An exposed protein surface poses a chemical problem: a binder must displace water from nonpolar patches while finding partners for the polar groups it covers. Here the target is a polyketide cyclase from Herbidospora, and the site spans strands and neighbouring helices that mix both kinds of chemistry. Structures and binding outcomes alike are computed predictions, not measurements.

Target sequence: MTSTTDNAVVAVSRRIKAPAEDIFRILADPRRHPDLDGSGMLRGCVRDAAVSGVGDVFVMRMHYERYGDYEMNNHVVEFEPDRRIGWEPRPGRGHPDATEPGTAWGHRWIFDLRPDGAGATAVTEIFDGSRMPEDKRAEVDSGRAWWQTQMASTLERLAALCIAR

Starting design, a 76-residue minibinder: SQDFSRAKTLVLLLATATTPEKAEKLMERIRDLLKKIGMTLDEFEKKAKKEGVGDFDFFDPNSPVFIELRAFIKKQ

The predicted pose of the binder on its target:
């Protein structure tokens, strides 16, 4: 039933005055991800290498009041240079769900980049929760406005990084 | 409403669709949601632009995706 899974998909879009190549370079560099995060949960990355393709895993150091320090293993599931990148977060070292089979939410983060003339790019950020358990999908749907606000903030921060040199 | 918010997301997903099959399915779902809430595509665009400052800059009536969606809805 694809209609009920749509309830857990949220997308926002922003026109960023930067070439797709510059934007993609930031998104493909996990060292830059804490700069995009307004929550304060992303503290850094375990590796300094840029993502290079589907199947790569980048590990982020995290902090959340209830969990303490932990890691998230982000599995790259979409990678089209300068056009599209996506990953599926999975609980990692120190996360309470890392030892429980089938506890991953199954959600994906996807960024789609489309050139929009005059050195600008239309950037769409997608939270794809369509594969999550029903209770998690309902939680996302009930909080859609909050999700849209957080995701729009990420795109605002991304735009700011493109002009900071 | 939640249906209006879902329709906004589906239009953004349509703009990112990579195959005609995905695009057609998204257009069907958008059509059905607009019918459910009693809203024309023009009314939807105007409301989305007013409520989502910046979030819906792609509701240009001349954009290829919006032209295709409008044509799809008129065939119904």
């Amino acid at each position: 039933m694809t209609s009920t899974t749509d309830n857990a998909v949220v997308a926002v879009s922003r026109r960023i005055k930067a070439p797709a190549e510059d934007i993609f370079r930031i998104l493909a560099d996990p060292r830059r991800h804490p700069d995009l995060d307004g929550s304060g949960m992303l503290r850094g990355c375990v590796r300094d290498a840029a993502v290079s393709g589907v199947g790569d895993v980048f590990v982020m150091r995290m902090h959340y009041e209830r969990y303490g320090d932990y890691e998230m293993n982000n599995h790259v599931v979409e990678f089209e240079p300068d056009r599209r990148i996506g990953w599926e977060p999975r609980p990692g070292r120190g996360h309470p769900d890392a030892t429980e089979p089938g506890t991953a939410w199954g959600h994906r983060w996807i960024f789609d980049l489309r050139p929009d003339g005059a050195g600008a790019t239309a950037v769409t950020e997608i939270f794809d929760g369509s594969r999550m358990p029903e209770d998690k999908r309902a939680e996302v749907d009930s909080g859609r406005a909050w999700w849209q606000t957080q995701m729009a903030s990420t795109l605002e921060r991304l735009a700011a990084l493109c002009i900071a040199r | 409403s939640q249906d209006f918010s879902r329709a906004k997301t589906l239009v953004l997903l349509l703009a990112t669709a990579t195959t005609p099959e995905k695009a057609e399915k998204l257009m069907e779902r958008i059509r059905d949601l607009l019918k459910k809430i009693g809203m024309t595509l023009d009314e939807f665009e105007k409301k989305a632009k007013k409520e989502g400052v910046g979030d819906f800059d792609f509701f240009d009536p001349n954009s290829p995706v919006f032209i295709e969606l409008r044509a799809f809805i008129k065939k119904q």

Each round swaps binder residues in the running best, initially the starting design.

## Round 1

Problem: Does swapping Ser5 to Gln and Thr9 to Tyr favour binding or disfavour it?

Solution: Strongly disfavours it, by prediction. Both original residues, in the binder's first helix, hydrogen-bond to target Arg144, and Thr9 also rests on target Val9 and Val10. The variant has no reliable pose. Larger side chains may crowd this patch, though neither can be blamed alone.

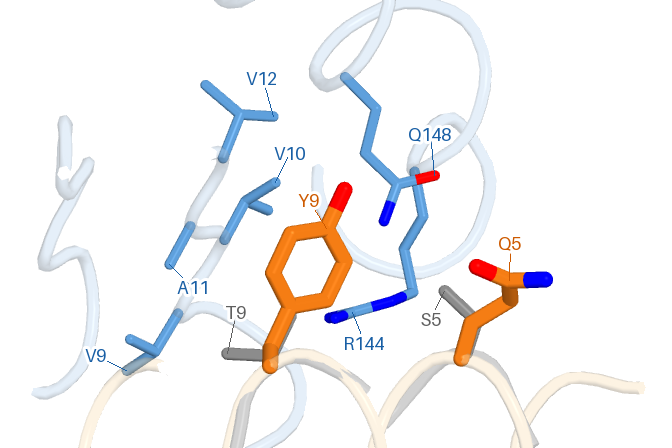
Ser5 to Gln and Thr9 to Tyr, overlaid on the earlier pose near target Val9, Val10 and Arg144, with old side chains gray, new ones orange and target residues blue. Here and below, any dashes link polar atoms that lie close in one sampled model; a bond that most other predictions lack is treated as absent in the text.

## Round 2

Problem: True or false: with Gln2 to Ser and Leu13 to Phe, the binder no longer binds as well as the running best.

Solution: True; predicted binding is far weaker. Gln2 only grazes the target, whereas Leu13, in the first helix, nestles against target Val9 and Ile126. No convincing complex emerges. A rigid ring may fit this patch poorly, but the swaps are not tested separately.

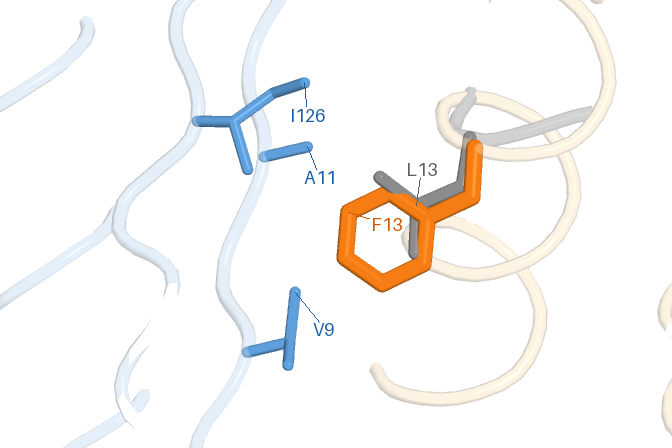
Leu13 to Phe, overlaid on the earlier pose near target Val9 and Ile126.

## Round 3

Problem: By your best estimate, does Asp55 to Ser strengthen, weaken or preserve binding?

Solution: Greatly weakens it, by this prediction. Asp55, in a binder loop, merely brushes target Ser13, yet without it the placement becomes uncertain. That contact does not explain the loss. Perhaps the carboxylate shapes the loop or complements nearby target arginines.

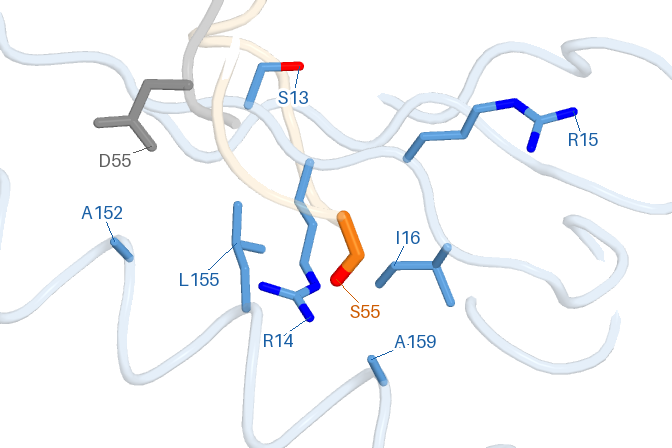
Asp55 to Ser, overlaid on the earlier pose near target Ser13, Arg14 and Arg15.

## Round 4

Problem: Does Phe58 to Trp favour binding or disfavour it?

Solution: Neither, the prediction suggests. Both rings lie against target Ser13 and Ala122, and tryptophan adds a hydrogen bond to Ser13. The loop apparently has room, but the new bond may only replace one to water. Phe58 stays.

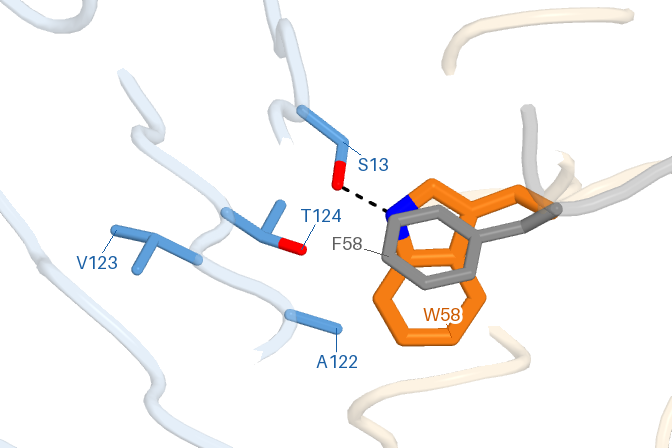
Phe58 to Trp beside target Ser13 and Ala122.

## Round 5

Problem: True or false: Leu10 to Ile with Arg29 to Tyr leaves the binder weaker than the running best.

Solution: True; it is expected to bind far less well. Leu10 scarcely reaches target Asp6, but Arg29, in the second helix, forms a salt bridge with it. The variant finds no dependable pose. Losing the charge pair is a plausible cause, though isoleucine may also disturb the first helix.

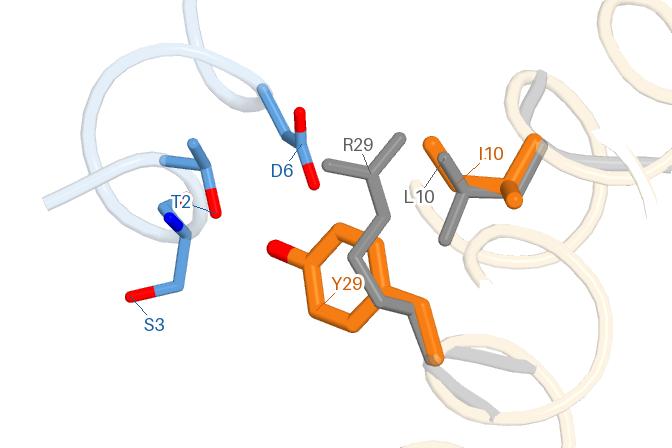
Leu10 to Ile and Arg29 to Tyr, overlaid on the earlier pose near target Ser3 and Asp6.

## Round 6

Problem: Would you estimate that Leu26 to Tyr strengthens, weakens or preserves binding?

Solution: Strengthens it, by the computed estimate. Neither side chain at this second-helix position touches the target consistently. Elsewhere, binder Thr18 now meets target Arg84, so the benefit may be indirect, through how the helices settle. Tyr26 joins the running best.

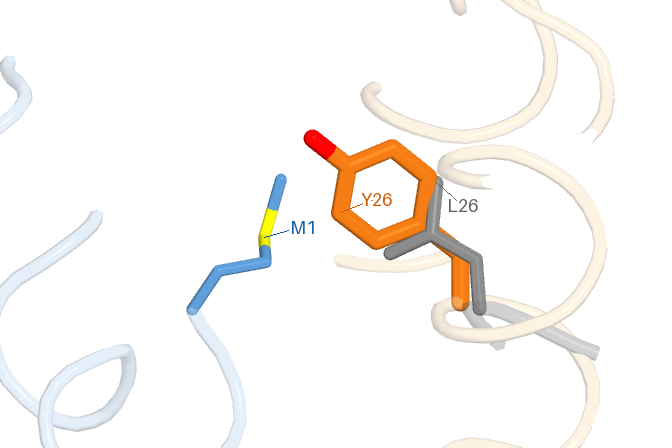
Leu26 to Tyr near target Met1.

## Round 7

Problem: Does Thr16 to Val with Asp57 to Gly favour binding or disfavour it?

Solution: Disfavours it, in the prediction. Valine keeps threonine's packing against target Asp112 and its backbone hydrogen bond to target Arg114, but loses contact with target Thr124. Neither residue at loop position 57 has a lasting contact, though glycine could loosen the loop. Either swap might be responsible.

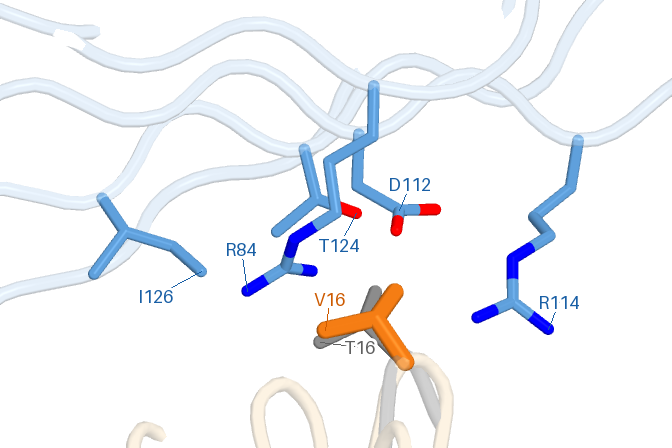
Thr16 to Val near target Asp112, Arg114 and Thr124.

## Round 8

Problem: True or false: with Arg6 to Asn and Arg29 to His, the binder falls behind the running best.

Solution: True; modelled binding drops sharply. Arg6 forms a salt bridge with target Asp141 and a hydrogen bond to target Asn7. Arg29 pairs with target Asp6 and bonds to the backbone of target Ser3. No credible pose remains, probably because shorter, largely neutral residues cannot sustain these links.

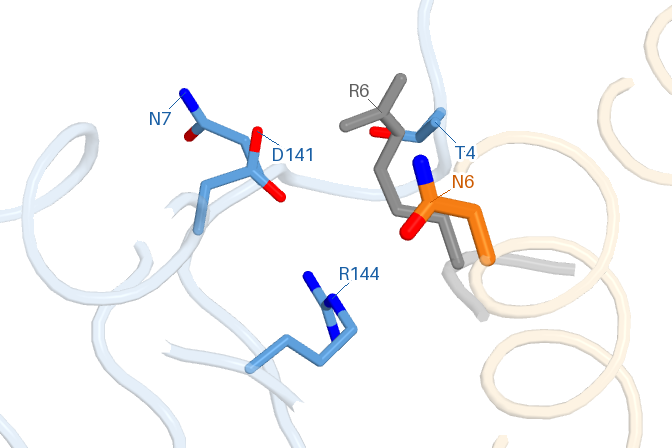
Arg6 to Asn near target Asn7, Asp141 and Arg144.

## Round 9

Problem: What is your best estimate for Gln2 to Leu with Lys8 to Gln: is binding strengthened, weakened or preserved?

Solution: Strengthened, by prediction. Position 2 stays peripheral, while Gln8 lightly touches target Gln148 where lysine had no regular partner. Binder Ser5 gains a backbone hydrogen bond to target Arg144, Thr9 bonds to the backbone of target Ala11, and Val53 meets target Gln148. The pair may seat the first helix better, and both are carried forward.

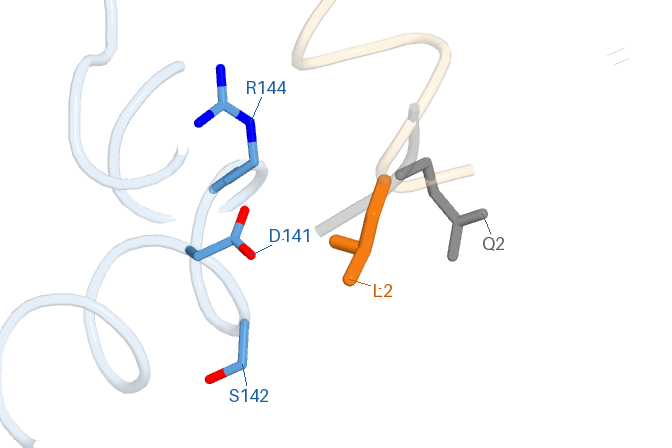
Gln2 to Leu near target Asp141, Ser142 and Arg144.

## Round 10

Problem: Does Arg6 to Met with Leu13 to Trp favour binding or disfavour it?

Solution: Heavily disfavours it, as modelled. Methionine cannot reproduce the salt bridge to target Asp141, and tryptophan is much bulkier than the leucine against target Val9 and Ile126. Either change could explain why no trustworthy pose appears.

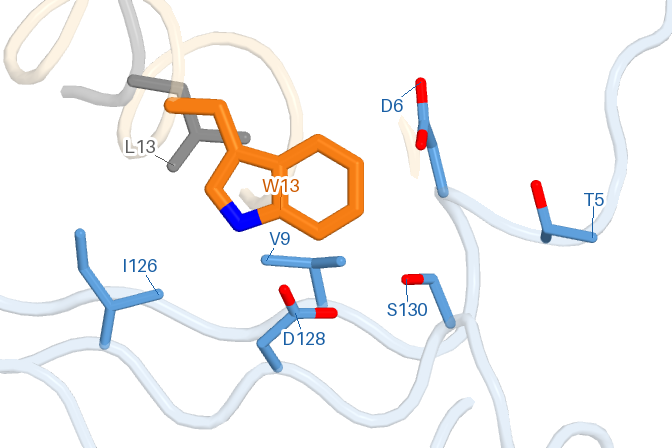
Leu13 to Trp, overlaid on the earlier pose near target Val9 and Ile126.

## Round 11

Problem: True or false: with Thr16 to Val and Gly54 to Ile, the binder no longer matches the running best.

Solution: False; it is predicted to bind better. Val16 packs against target Asp112 and Arg114, without the earlier backbone bond, and binder Thr18 leaves target Arg84. Ile54, like glycine, only skims target Ser13. However, binder Val53 and Asp55 now hydrogen-bond to Ser13 through their backbones, and Val53 rests on target Val12.

Since Val16 also appears in round 7's weaker design, a firmer loop is an appealing explanation, though unproven. Both swaps are kept.

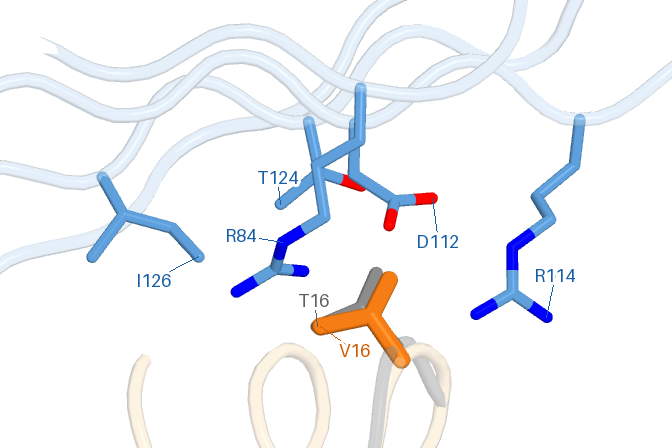
Thr16 to Val beside target Asp112, Arg114 and Thr124.

## Round 12

Problem: Is Ser5 to Asn likely to strengthen, weaken or preserve binding?

Solution: Weaken it, by this computation. Ser5 hydrogen-bonds to target Arg144 and Gln148, whereas asparagine only grazes them. Binder Gln8 also loses a hydrogen bond it has by now formed with Gln148. Polarity alone seems insufficient; the small hydroxyl probably supplies the geometry.

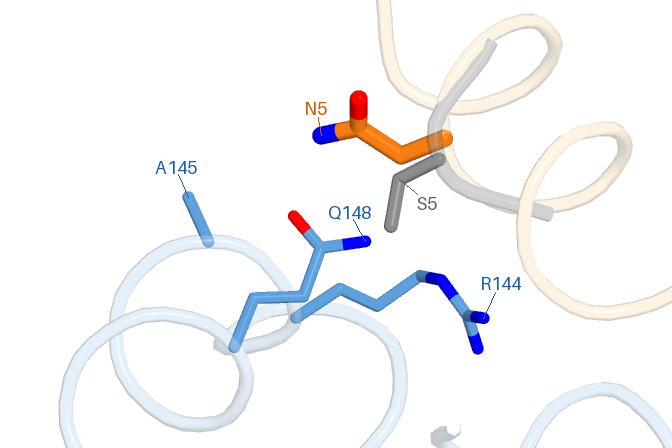
Ser5 to Asn near target Arg144 and Gln148.

## Round 13

Problem: Does Phe56 to Pro favour binding or disfavour it?

Solution: Favours it, by prediction. Neither residue makes sustained contact with the target, so contacts do not explain the gain. Proline restricts the backbone and may hold the loop in a useful shape. Pro56 enters the running best.

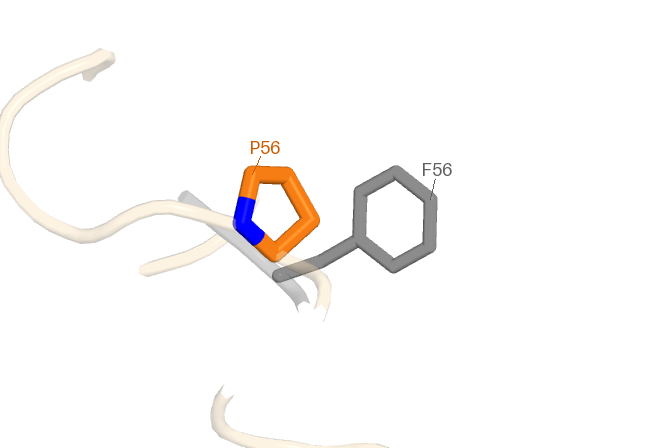
Phe56 to Pro, with no target residue close enough to draw.

## Round 14

Problem: True or false: Leu12 to Trp with Asp57 to Glu makes the binder less effective than the running best.

Solution: True; computed binding is much weaker. Leu12 lies across target Ala11, Val12 and Ser13, but tryptophan sits against target Asp112, Thr124 and Ile126 instead. Asp57 by now has a salt bridge to target Arg15, which glutamate trades for packing against target Arg114. Binder Arg6, Gln8 and Thr9 each lose a hydrogen bond, suggesting a shifted helix.

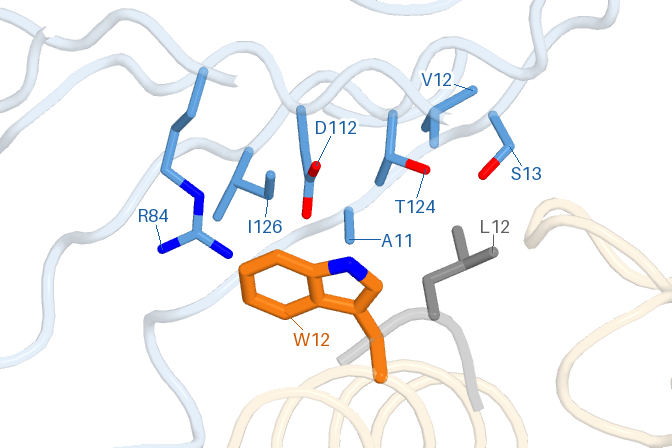
Leu12 to Trp among target Ala11, Val12, Ser13, Asp112, Thr124 and Ile126.

## Round 15

Problem: By your estimate, do Ser5 to Trp and Ala15 to Glu strengthen, weaken or preserve binding?

Solution: Weaken it, the model suggests. Tryptophan covers target Arg144, Ala145 and Gln148 without serine's hydrogen bonds, while position 15 remains marginal. Binder Arg6 loses target Asn7 and lies near the like-charged Arg144. Disruption around position 5 would fit round 12, though Glu15 may contribute.

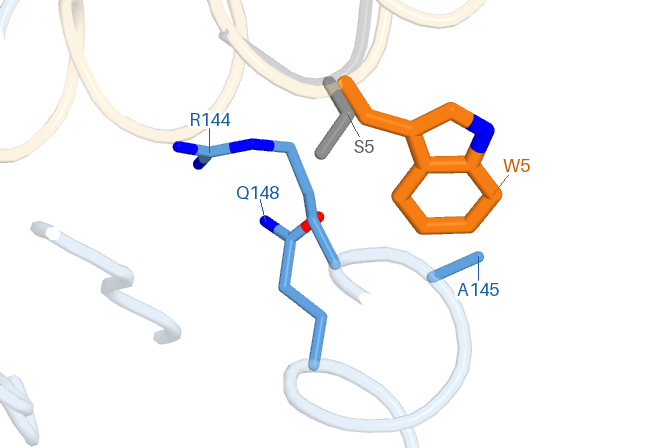
Ser5 to Trp beside target Arg144, Ala145 and Gln148.

## Round 16

Problem: Does Arg6 to Val with Val53 to Leu favour binding or disfavour it?

Solution: Disfavours it, as computed. Val6 still packs against the target but lacks the bonds to target Asp141 and Asn7. Leu53 retains valine's contacts, although binder Asp55 and Asp57 now approach target Asp116, a like charge. Both lost attraction and new repulsion may matter.

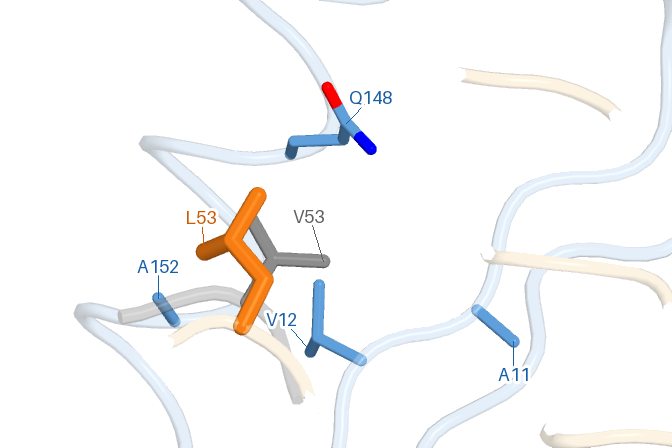
Val53 to Leu near target Val12 and Gln148.

## Round 17

Problem: True or false: with Gln8 to Tyr, the binder no longer binds as well as the running best.

Solution: True; it is predicted to bind much less well. Glutamine hydrogen-bonds to target Gln148, whereas tyrosine only brushes it and target Ala11. Binder Val53 also loses target Val12 and its backbone bond with target Ser13, so the ring may unsettle the loop too.

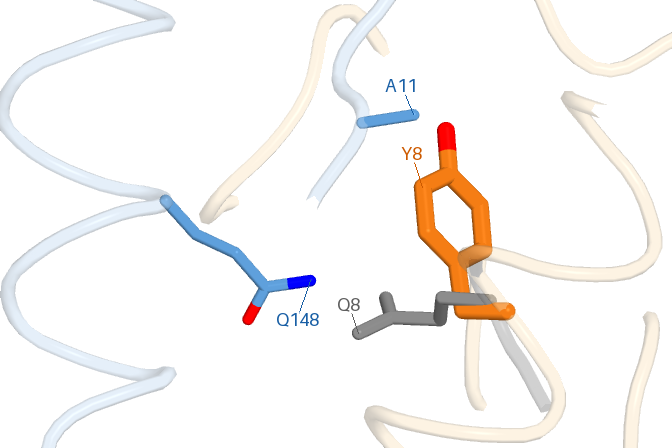
Gln8 to Tyr near target Ala11 and Gln148.

## What this target wants

The best design comes from round 13 and is predicted to bind far better than the start. It carries Gln2 to Leu, Lys8 to Gln, Thr16 to Val, Leu26 to Tyr, Gly54 to Ile and Phe56 to Pro.

Final design: SLDFSRAQTLVLLLAVATTPEKAEKYMERIRDLLKKIGMTLDEFEKKAKKEGVIDPDFFDPNSPVFIELRAFIKKQ

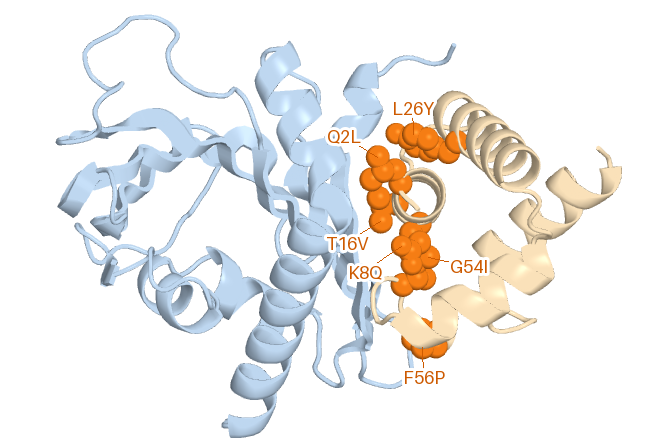
The final complex, with the target pale blue, the binder pale orange and side chains that differ from the start as orange spheres.

The predictions favour a first helix with compact polar residues, Ser5, Gln8 and Thr9, bonding around target Arg144 and Gln148. Aliphatic Leu12, Leu13 and Val16 cover the target's strands. Binder Arg6 and Arg29 supply long, positive side chains for target Asp141 and Asp6, although neither is tested alone.

In the binder's loop, they favour Val53 pairing its backbone with target Ser13, aspartate at 55, and Asp57 facing target Arg15. Tyr26 and Pro56 appear to help indirectly.

Avoid enlarging Ser5, removing either arginine or Asp55, and placing aromatic rings at binder positions 8, 9, 12 or 13. All appear in designs with weaker predicted binding, though only the swaps at 5, 8 and 55 are isolated.